# Fitting a minibinder to the helical face of VapC

A surface of small alanines and greasy leucines, bordered by charged side chains, poses a double problem: a binder must cover the nonpolar middle closely while giving the polar rim suitable partners. This is the site on ribonuclease VapC from Nocardioides, approached here with a 77-residue minibinder.

Target sequence: MARRRSGGTPGRRDRDPRPRTWPRTGGIRVILVDTNVWSETTKRSPDPAVLAWLVAHRDQLALCSITVGELLNGVELMTAGRRRDELTASVERLISNGRGRTYPYDEPAARAYAGIVTRRRSAGRPFAKPEDAMIAAIAIANECSVATRNVGDFAEMGVELINPWETAQP

Starting binder: MSSKEKARLALAWLFLMMDPEAYKEMYESNEEFRELIEEFKEIVEEHGGDREALKELLDRLIEVVLRWAKAHKEENQ

The two are predicted to dock like this:
């Protein structure tokens, strides 16, 4: 007779006669991919967990303008030569194939950015790199999640985070 | 070009550097490719493999992509 929260399995949902639910925000279809995830693909021996994750989520992946700038800057800083030319071509192809799903830093993102700065300060967190906060702001404005190796860099910013390096079982 | 370099290029090609139209054509026309992509989605969502298992699956995918790329290079000359 007594109502208990025990008894349900973690994966089981009770049948619920509740009224209509609000639109869901937890079903983010688009994932903004941070520069460190893309950079993994350029390594001599990329982590298979990251590669498999990228393959599996290909249709959900997106760029933001901050990441485009970081990728281009990364190749511009390399020593001139064949390797820089090859990586530049790879980055340009990625950007070209990502057209239609490259999100800008615009006014809605800037408004989200201000909220991130305030939230981080209220939480007593160390200063976040502006680029990370801008990426998170774009994600918030467009209801995206962010894929990154360094989830701690995005802590307390109010964005859903995915670490592709955690794809594989130990 | 060495086998290792070919594998690395095929992986880079798979990560969204591939032309979306080529990806769609390959997915629709090549059953082995389609089945591999769906297997990736399943194993990744279920956290169903260690790095060695994922690498073996990636190696299979690379071989399929390289065969497709070779065939299309010959058509495009």

All structures and binding effects here are computed predictions, not experimental findings. Each step alters the binder and is compared with the working design, the best so far, which begins as the starting binder. Target residues are marked as such; all others are the binder's.

## Helix 4 and the end of helix 1

Does L16S/R51K improve or worsen predicted binding? Leu16 grazes target Arg58. Arg51, in helix 4, lies against target Asp47 and Ala168, forming a salt bridge with that aspartate and a hydrogen bond to the backbone of target Trp165.

It worsens it. Ser16 only brushes target Arg93 and Asn97. Lys51 keeps the salt bridge and meets target Pro48 but loses the backbone bond, suggesting that charge alone cannot replace arginine's branched, hydrogen-bonding tip.

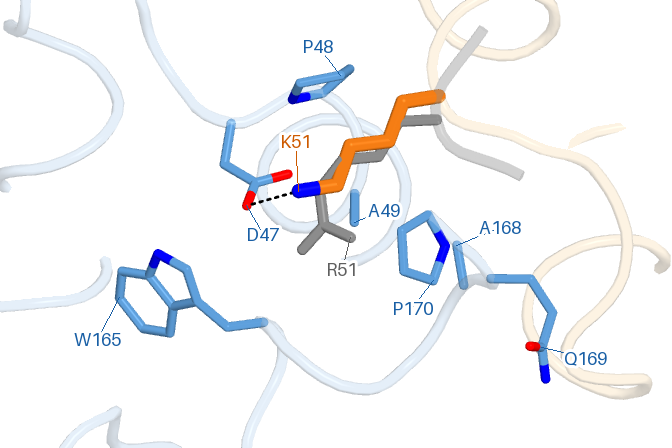
R51K near target Asp47 and Trp165, with the old side chain gray, the new one orange and target residues blue. Each close-up shows one of several predicted models, with close polar atoms joined by dashes; the text goes by what most predictions agree on, which may be fewer bonds.

Should R51N/L54G bind worse than the working design? Both changes fall in helix 4, where Arg51 pairs with target Asp47 and Leu54 covers target Ala49, Ala52 and Ala168.

Yes, far worse by prediction, and no reliable bound arrangement emerges. Asparagine is short and uncharged, while glycine removes nonpolar cover and may loosen the helix.

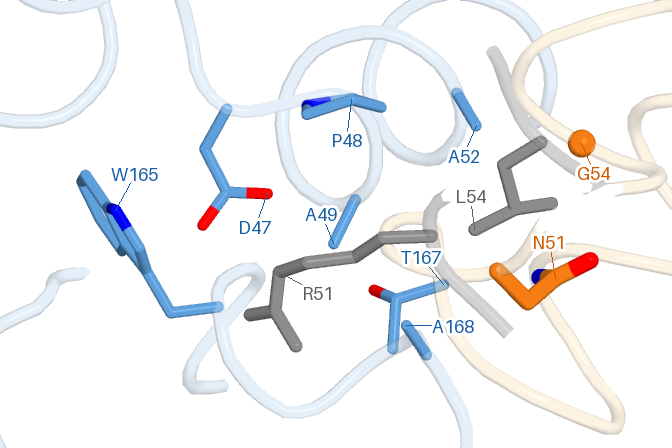
R51N/L54G laid onto the earlier pose, beside target Asp47, Ala49 and Ala52.

Does M17H/R51W compromise binding? Met17, in helix 1, rests on target Leu94, and its backbone bonds to target Asn97. Arg51 supplies the salt bridge.

Yes, severely in the model, and the binder shifts. His17 keeps the backbone bond but leans on target Arg93. Trp51 touches target Pro48 without reproducing arginine's polar links, so bulk seems a poor substitute.

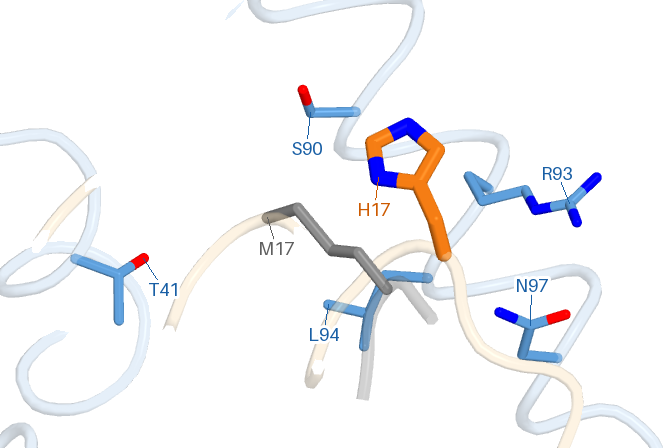
M17H beside target Arg93, Leu94 and Asn97.

Does binding survive K4D/L16K/G48P intact? In helix 1, Lys4 and Leu16 skim target Arg44 and Arg58 respectively. Gly48, in the loop before helix 4, skims target Gln169.

No, it is predicted to weaken greatly. The binder moves and Pro48 meets target Thr167, but Asp4 hardly reaches target Arg44, and Lys16 hardly reaches target Asn97. A lysine near this arginine-rich rim may be unfavorable, though the changes cannot be separated.

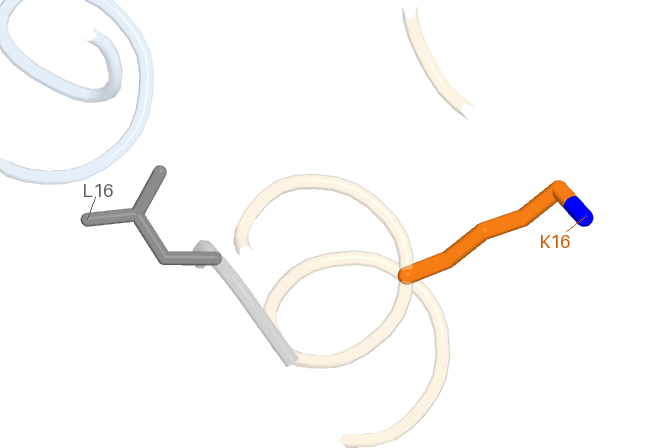
L16K with the old binder laid onto the new pose and no target residue close enough to draw.

What does L16I/K55F/L61A do to affinity? Leu16 has only its light touch on target Arg58. In helix 4, Lys55 lies against target Pro48 and Leu61 against target Val55.

It reduces computed affinity sharply, leaving no dependable pose. Alanine may open a gap at position 61, or the new ring at 55 may fit poorly.

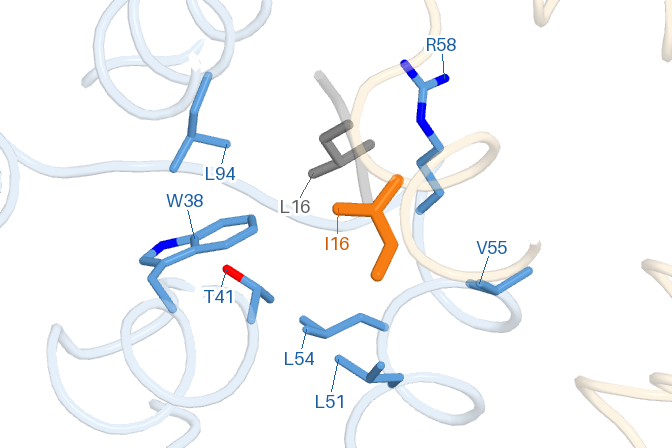
L16I with target Val55, Arg58 and Leu94 among the residues drawn.

## The loops and the central nonpolar patch

Is K4D/D19S/G48P positive, negative or null for affinity? Lys4 and Gly48 make glancing contacts with target Arg44 and Gln169, as does Asp19, just after helix 1, with target Asn97.

Negative, the model suggests. In a shifted pose, Asp4 hydrogen-bonds to target Ser45, Ser19 stays peripheral and Pro48 touches target Thr167. His47 and Gly49 lose their backbone bonds to target Gln169, which the gains apparently fail to repay here.

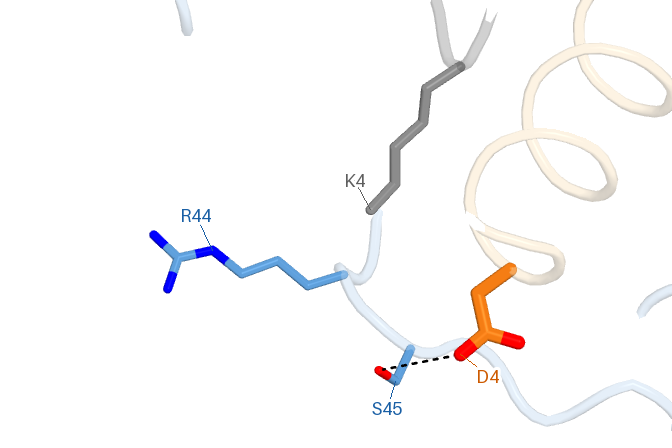
K4D near target Arg44 and Ser45, with the old binder laid onto the new pose.

Does F15Y/K55L improve or worsen binding? Phe15, in helix 1, just reaches target Val55, while Lys55 rests on target Pro48.

It worsens predicted binding greatly. Leu55 keeps the proline contact, but Tyr15 finds no lasting partner and Arg51 no longer nestles against target Asp47. The added hydroxyl may suit the nonpolar patch poorly, although either change could be responsible.

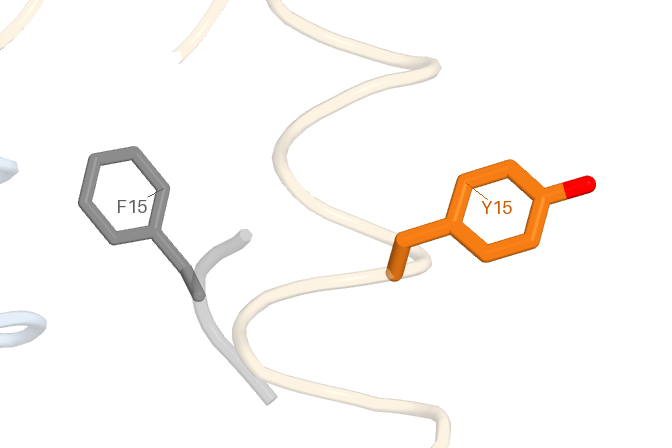
F15Y with the old binder laid onto the new pose and no target residue near enough to show.

Should F15L/K41E/R51K bind worse than the working design? Phe15 grazes target Val55, Lys41 in helix 3 lies over target Ala56, and Arg51 links target Asp47 and Trp165.

Yes, the prediction is far worse, with no trustworthy pose. Losing arginine's hydrogen bonding may again matter, but the smaller side chain at 15 and reversed charge at 41 could also contribute.

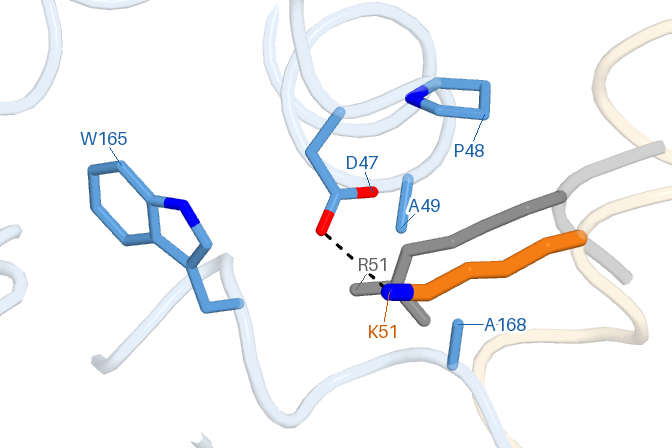
R51K beside target Asp47, Trp165 and Ala168.

Does F40I/L54S compromise binding? Phe40, in helix 3, spans target Ala52, Val55 and Ala56. Leu54 covers target Ala49, Ala52 and Ala168.

No, predicted binding is about the same, so the working design stays. Ile40 retains target Ala52 and Val55, and Ser54 touches target Pro48. Leu58 now reaches target Ala52, perhaps compensating for the smaller side chains.

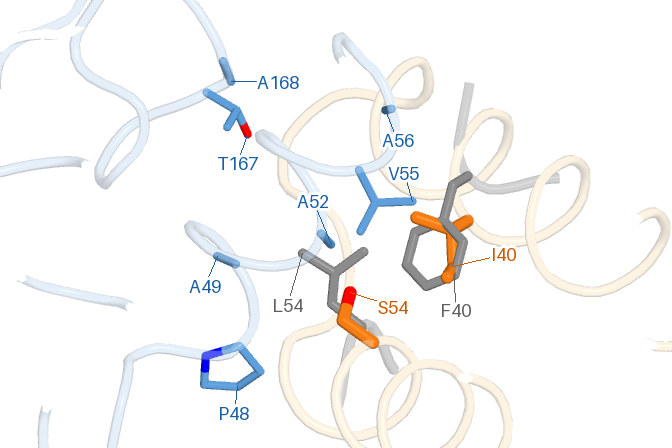
F40I/L54S around target Pro48, Ala52 and Val55.

Does binding survive L16S/D19S intact? At the turn out of helix 1, Leu16 and Asp19 sit at the fringes of target Arg58 and Asn97 respectively.

Yes, and it is predicted to improve, making this the working design. The binder resettles, with Ser16 against target Ser90 and Leu94 and its backbone bonded to target Asn97. Ser19 remains marginal, while the Leu14 backbone gains a bond to target Arg58. Smaller side chains may let this turn sit closer. Each change previously appeared in a losing combination, so neither earns the credit alone.

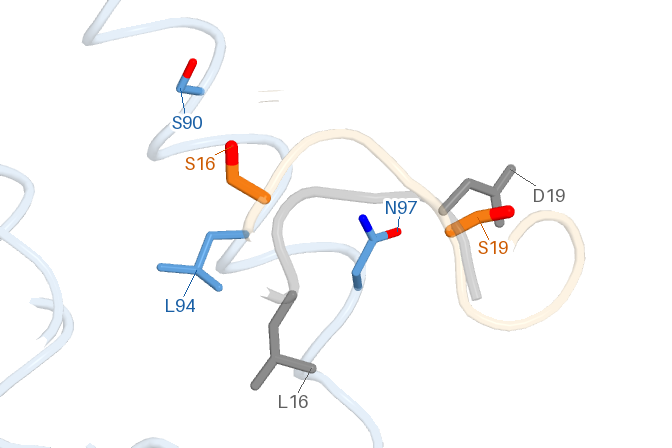
L16S/D19S near target Ser90, Leu94 and Asn97, with the old binder laid onto the new pose.

What does G48P/L66E do to affinity? Gly48 brushes target Gln169, and Leu66, in helix 4, makes no consistent target contact.

It reduces predicted affinity greatly. Pro48 settles against target Thr167 and Ala168, but the backbone bonds from Met18 to target Asn97 and His47 to target Gln169 disappear. Glu66 stays off the target, so any harm it does may come through the binder's own fold.

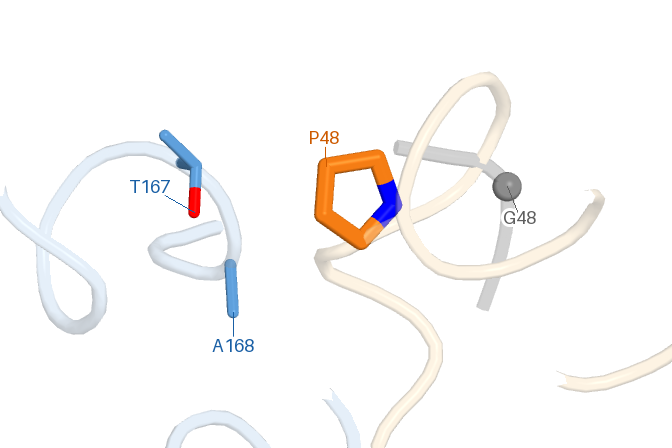
G48P beside target Thr167 and Ala168, with the old binder laid onto the new pose.

## Helices 1 and 3 and the charged rim

Is A12V/E45G positive, negative or null for affinity? Ala12, in helix 1, skims target Ser90, while Glu45, in helix 3, has no regular target partner.

Negative, most likely, according to the prediction. Neither replacement adds contact, and Val44 and His47 lose their hold on the target's tail. Glycine may loosen helix 3, but local contacts do not explain the result.

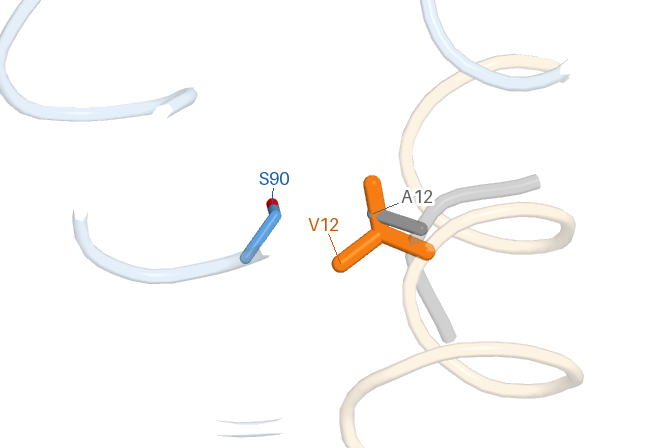
A12V beside target Ser90.

Does F15L/S16I/R51K improve or worsen binding? Phe15 now sits among target Thr41, Leu51, Leu54 and Val55. Ser16 adjoins target Ser90, Leu94 and Asn97, and Arg51 still links target Asp47 and Trp165.

It worsens modelled binding by a wide margin. Ile16 preserves serine's contacts, but Leu15 reaches only target Leu54 and Val55, and Lys51 again lacks the backbone bond. Thinner packing and lost hydrogen bonding plausibly add up.

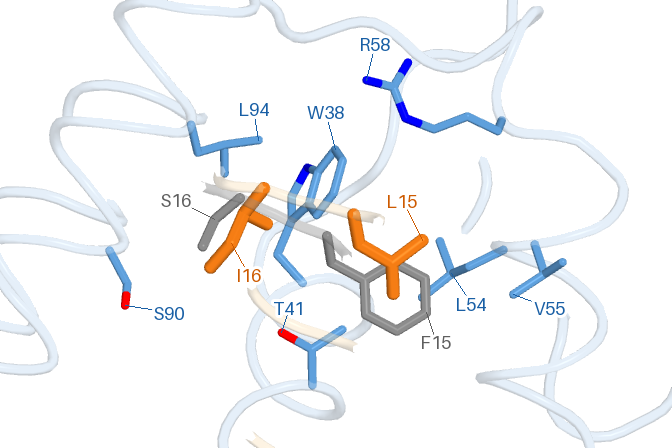
F15L/S16I among target Thr41, Leu54, Val55, Ser90 and Leu94.

Should K4D/F40I/G48P bind worse than the working design? Lys4 now lies near the like charge of target Arg44, Phe40 covers target Ala52 and Val55, and Gly48 grazes target Gln169.

No, it is predicted to bind better and becomes the working design. Asp4 forms a salt bridge with target Arg44, Ile40 keeps the ring's partners, and Ile37 gains target Val55. Pro48 lies against target Thr167 and Ala168, though the loop's bonds to target Gln169 are lost. Turning repulsion into attraction probably helps. K4D and G48P also appeared together in losing designs that lacked this bridge, so their value seems to depend on the pose.

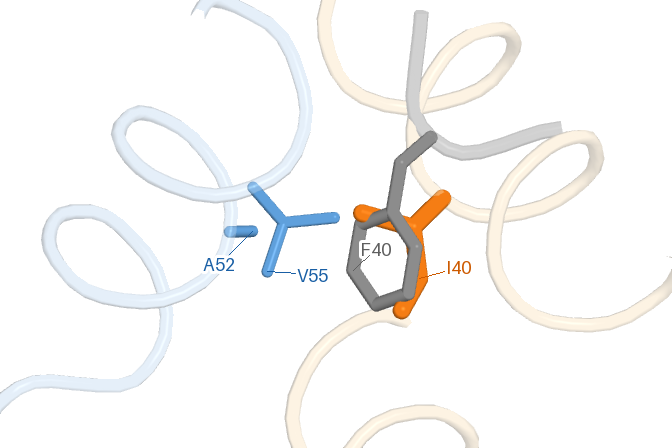
F40I beside target Ala52 and Val55.

Does F15M/M17I compromise binding? Phe15 fills the patch around target Leu51, Leu54 and Val55, and Met17 lies along target Ser90 and Arg93.

Yes, heavily in the prediction. Met15 keeps only target Leu54, Ile17 keeps only target Arg93, and the Asp4 salt bridge is lost. Nonpolar character alone seems insufficient without the right shape.

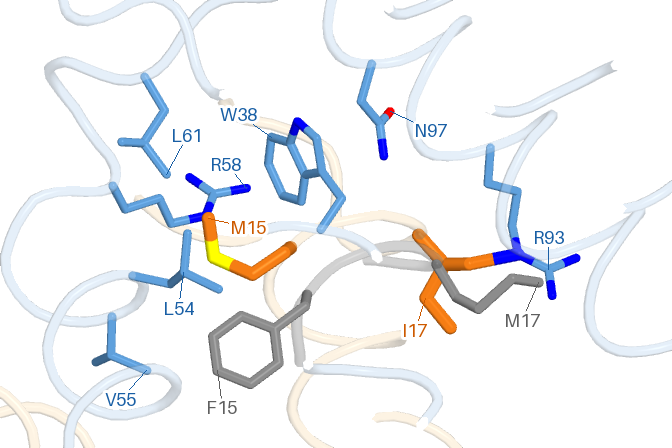
F15M/M17I near target Leu54, Val55 and Arg93.

Does binding survive D4Y/F15N/M17Q intact? Asp4 pairs with target Arg44, Phe15 occupies the nonpolar patch, and Met17 rests on target Ser90 and Arg93.

No, it is expected to weaken. Tyr4 trades the salt bridge for packing and backbone hydrogen bonds along target Thr42 to Arg44. Gln17 touches target Arg93 and bonds through its backbone to target Asn97. Small, polar Asn15 scarcely meets the patch, a loss these gains may only partly offset.

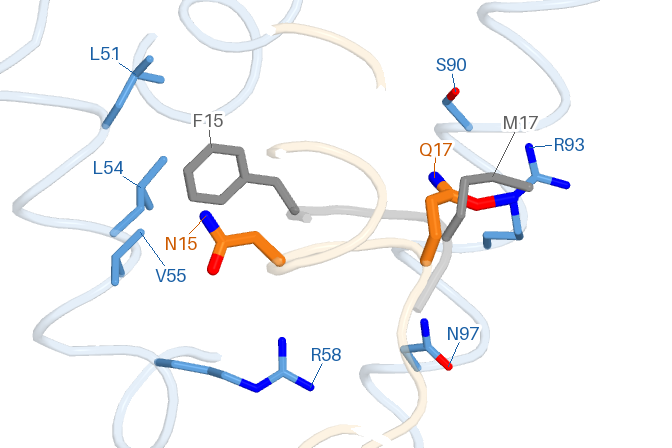
F15N/M17Q near target Leu51, Leu54, Val55, Arg93 and Asn97.

What does L11A/E45P/P48K do to affinity? Leu11, in helix 1, contacts target Leu51, Glu45 has no stable target partner, and Pro48 rests on target Thr167 and Ala168.

It reduces computed affinity. Ala11 merely brushes target Thr41, and neither Pro45 nor Lys48 holds the target. Phe15 slips off target Leu51 and the Asp4 salt bridge breaks. Lost packing is a likely cause, and proline may also distort helix 3.

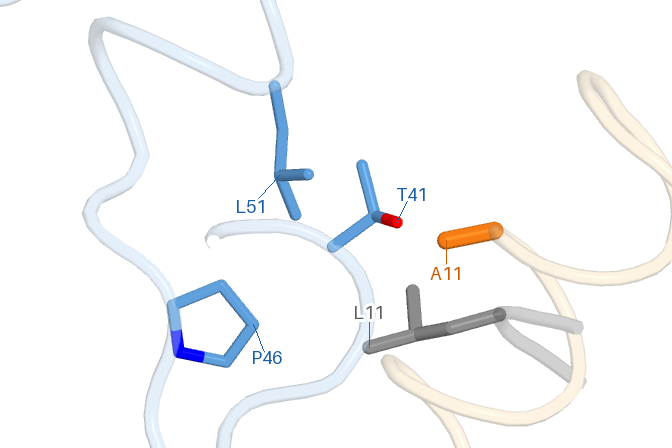
L11A near target Thr41 and Leu51.

## What this surface asks of a binder

The best design carries L16S/D19S and K4D/F40I/G48P. It is predicted to bind far better than the start, with a confidently modelled interface.

Its sequence: MSSDEKARLALAWLFSMMSPEAYKEMYESNEEFRELIEEIKEIVEEHPGDREALKELLDRLIEVVLRWAKAHKEENQ

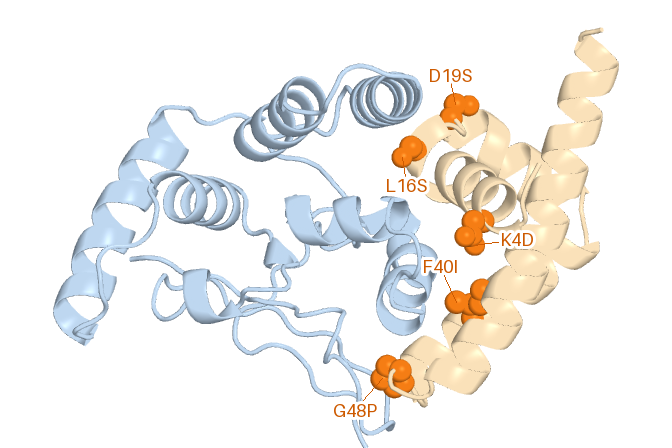
The whole final complex, with the target pale blue, the binder pale orange and side chains that differ from the start as orange spheres.

The predictions favor a closely fitted nonpolar center. Phe15 and Leu11 cover the patch around target Leu51, while Ile37, Ile40, Val44 and Leu58 share the target helix bearing Ala52 and Val55. Positions 40 and 54 tolerate smaller residues when changed together.

At the rim, they favor arginine at 51 for target Asp47 and the Trp165 backbone, and aspartate at 4 where it can reach target Arg44. Serines at 16 and 19, with Met17 between them, suit a turn whose backbone bonds to target Asn97. Proline at 48 fits the target's tail in this setting.

The predictions argue against replacing Phe15, Met17 or Arg51, shrinking Leu11 or Leu61, putting glycine or proline within the helices, and charging position 66. Every step combines changes, so these preferences for individual positions remain inferences.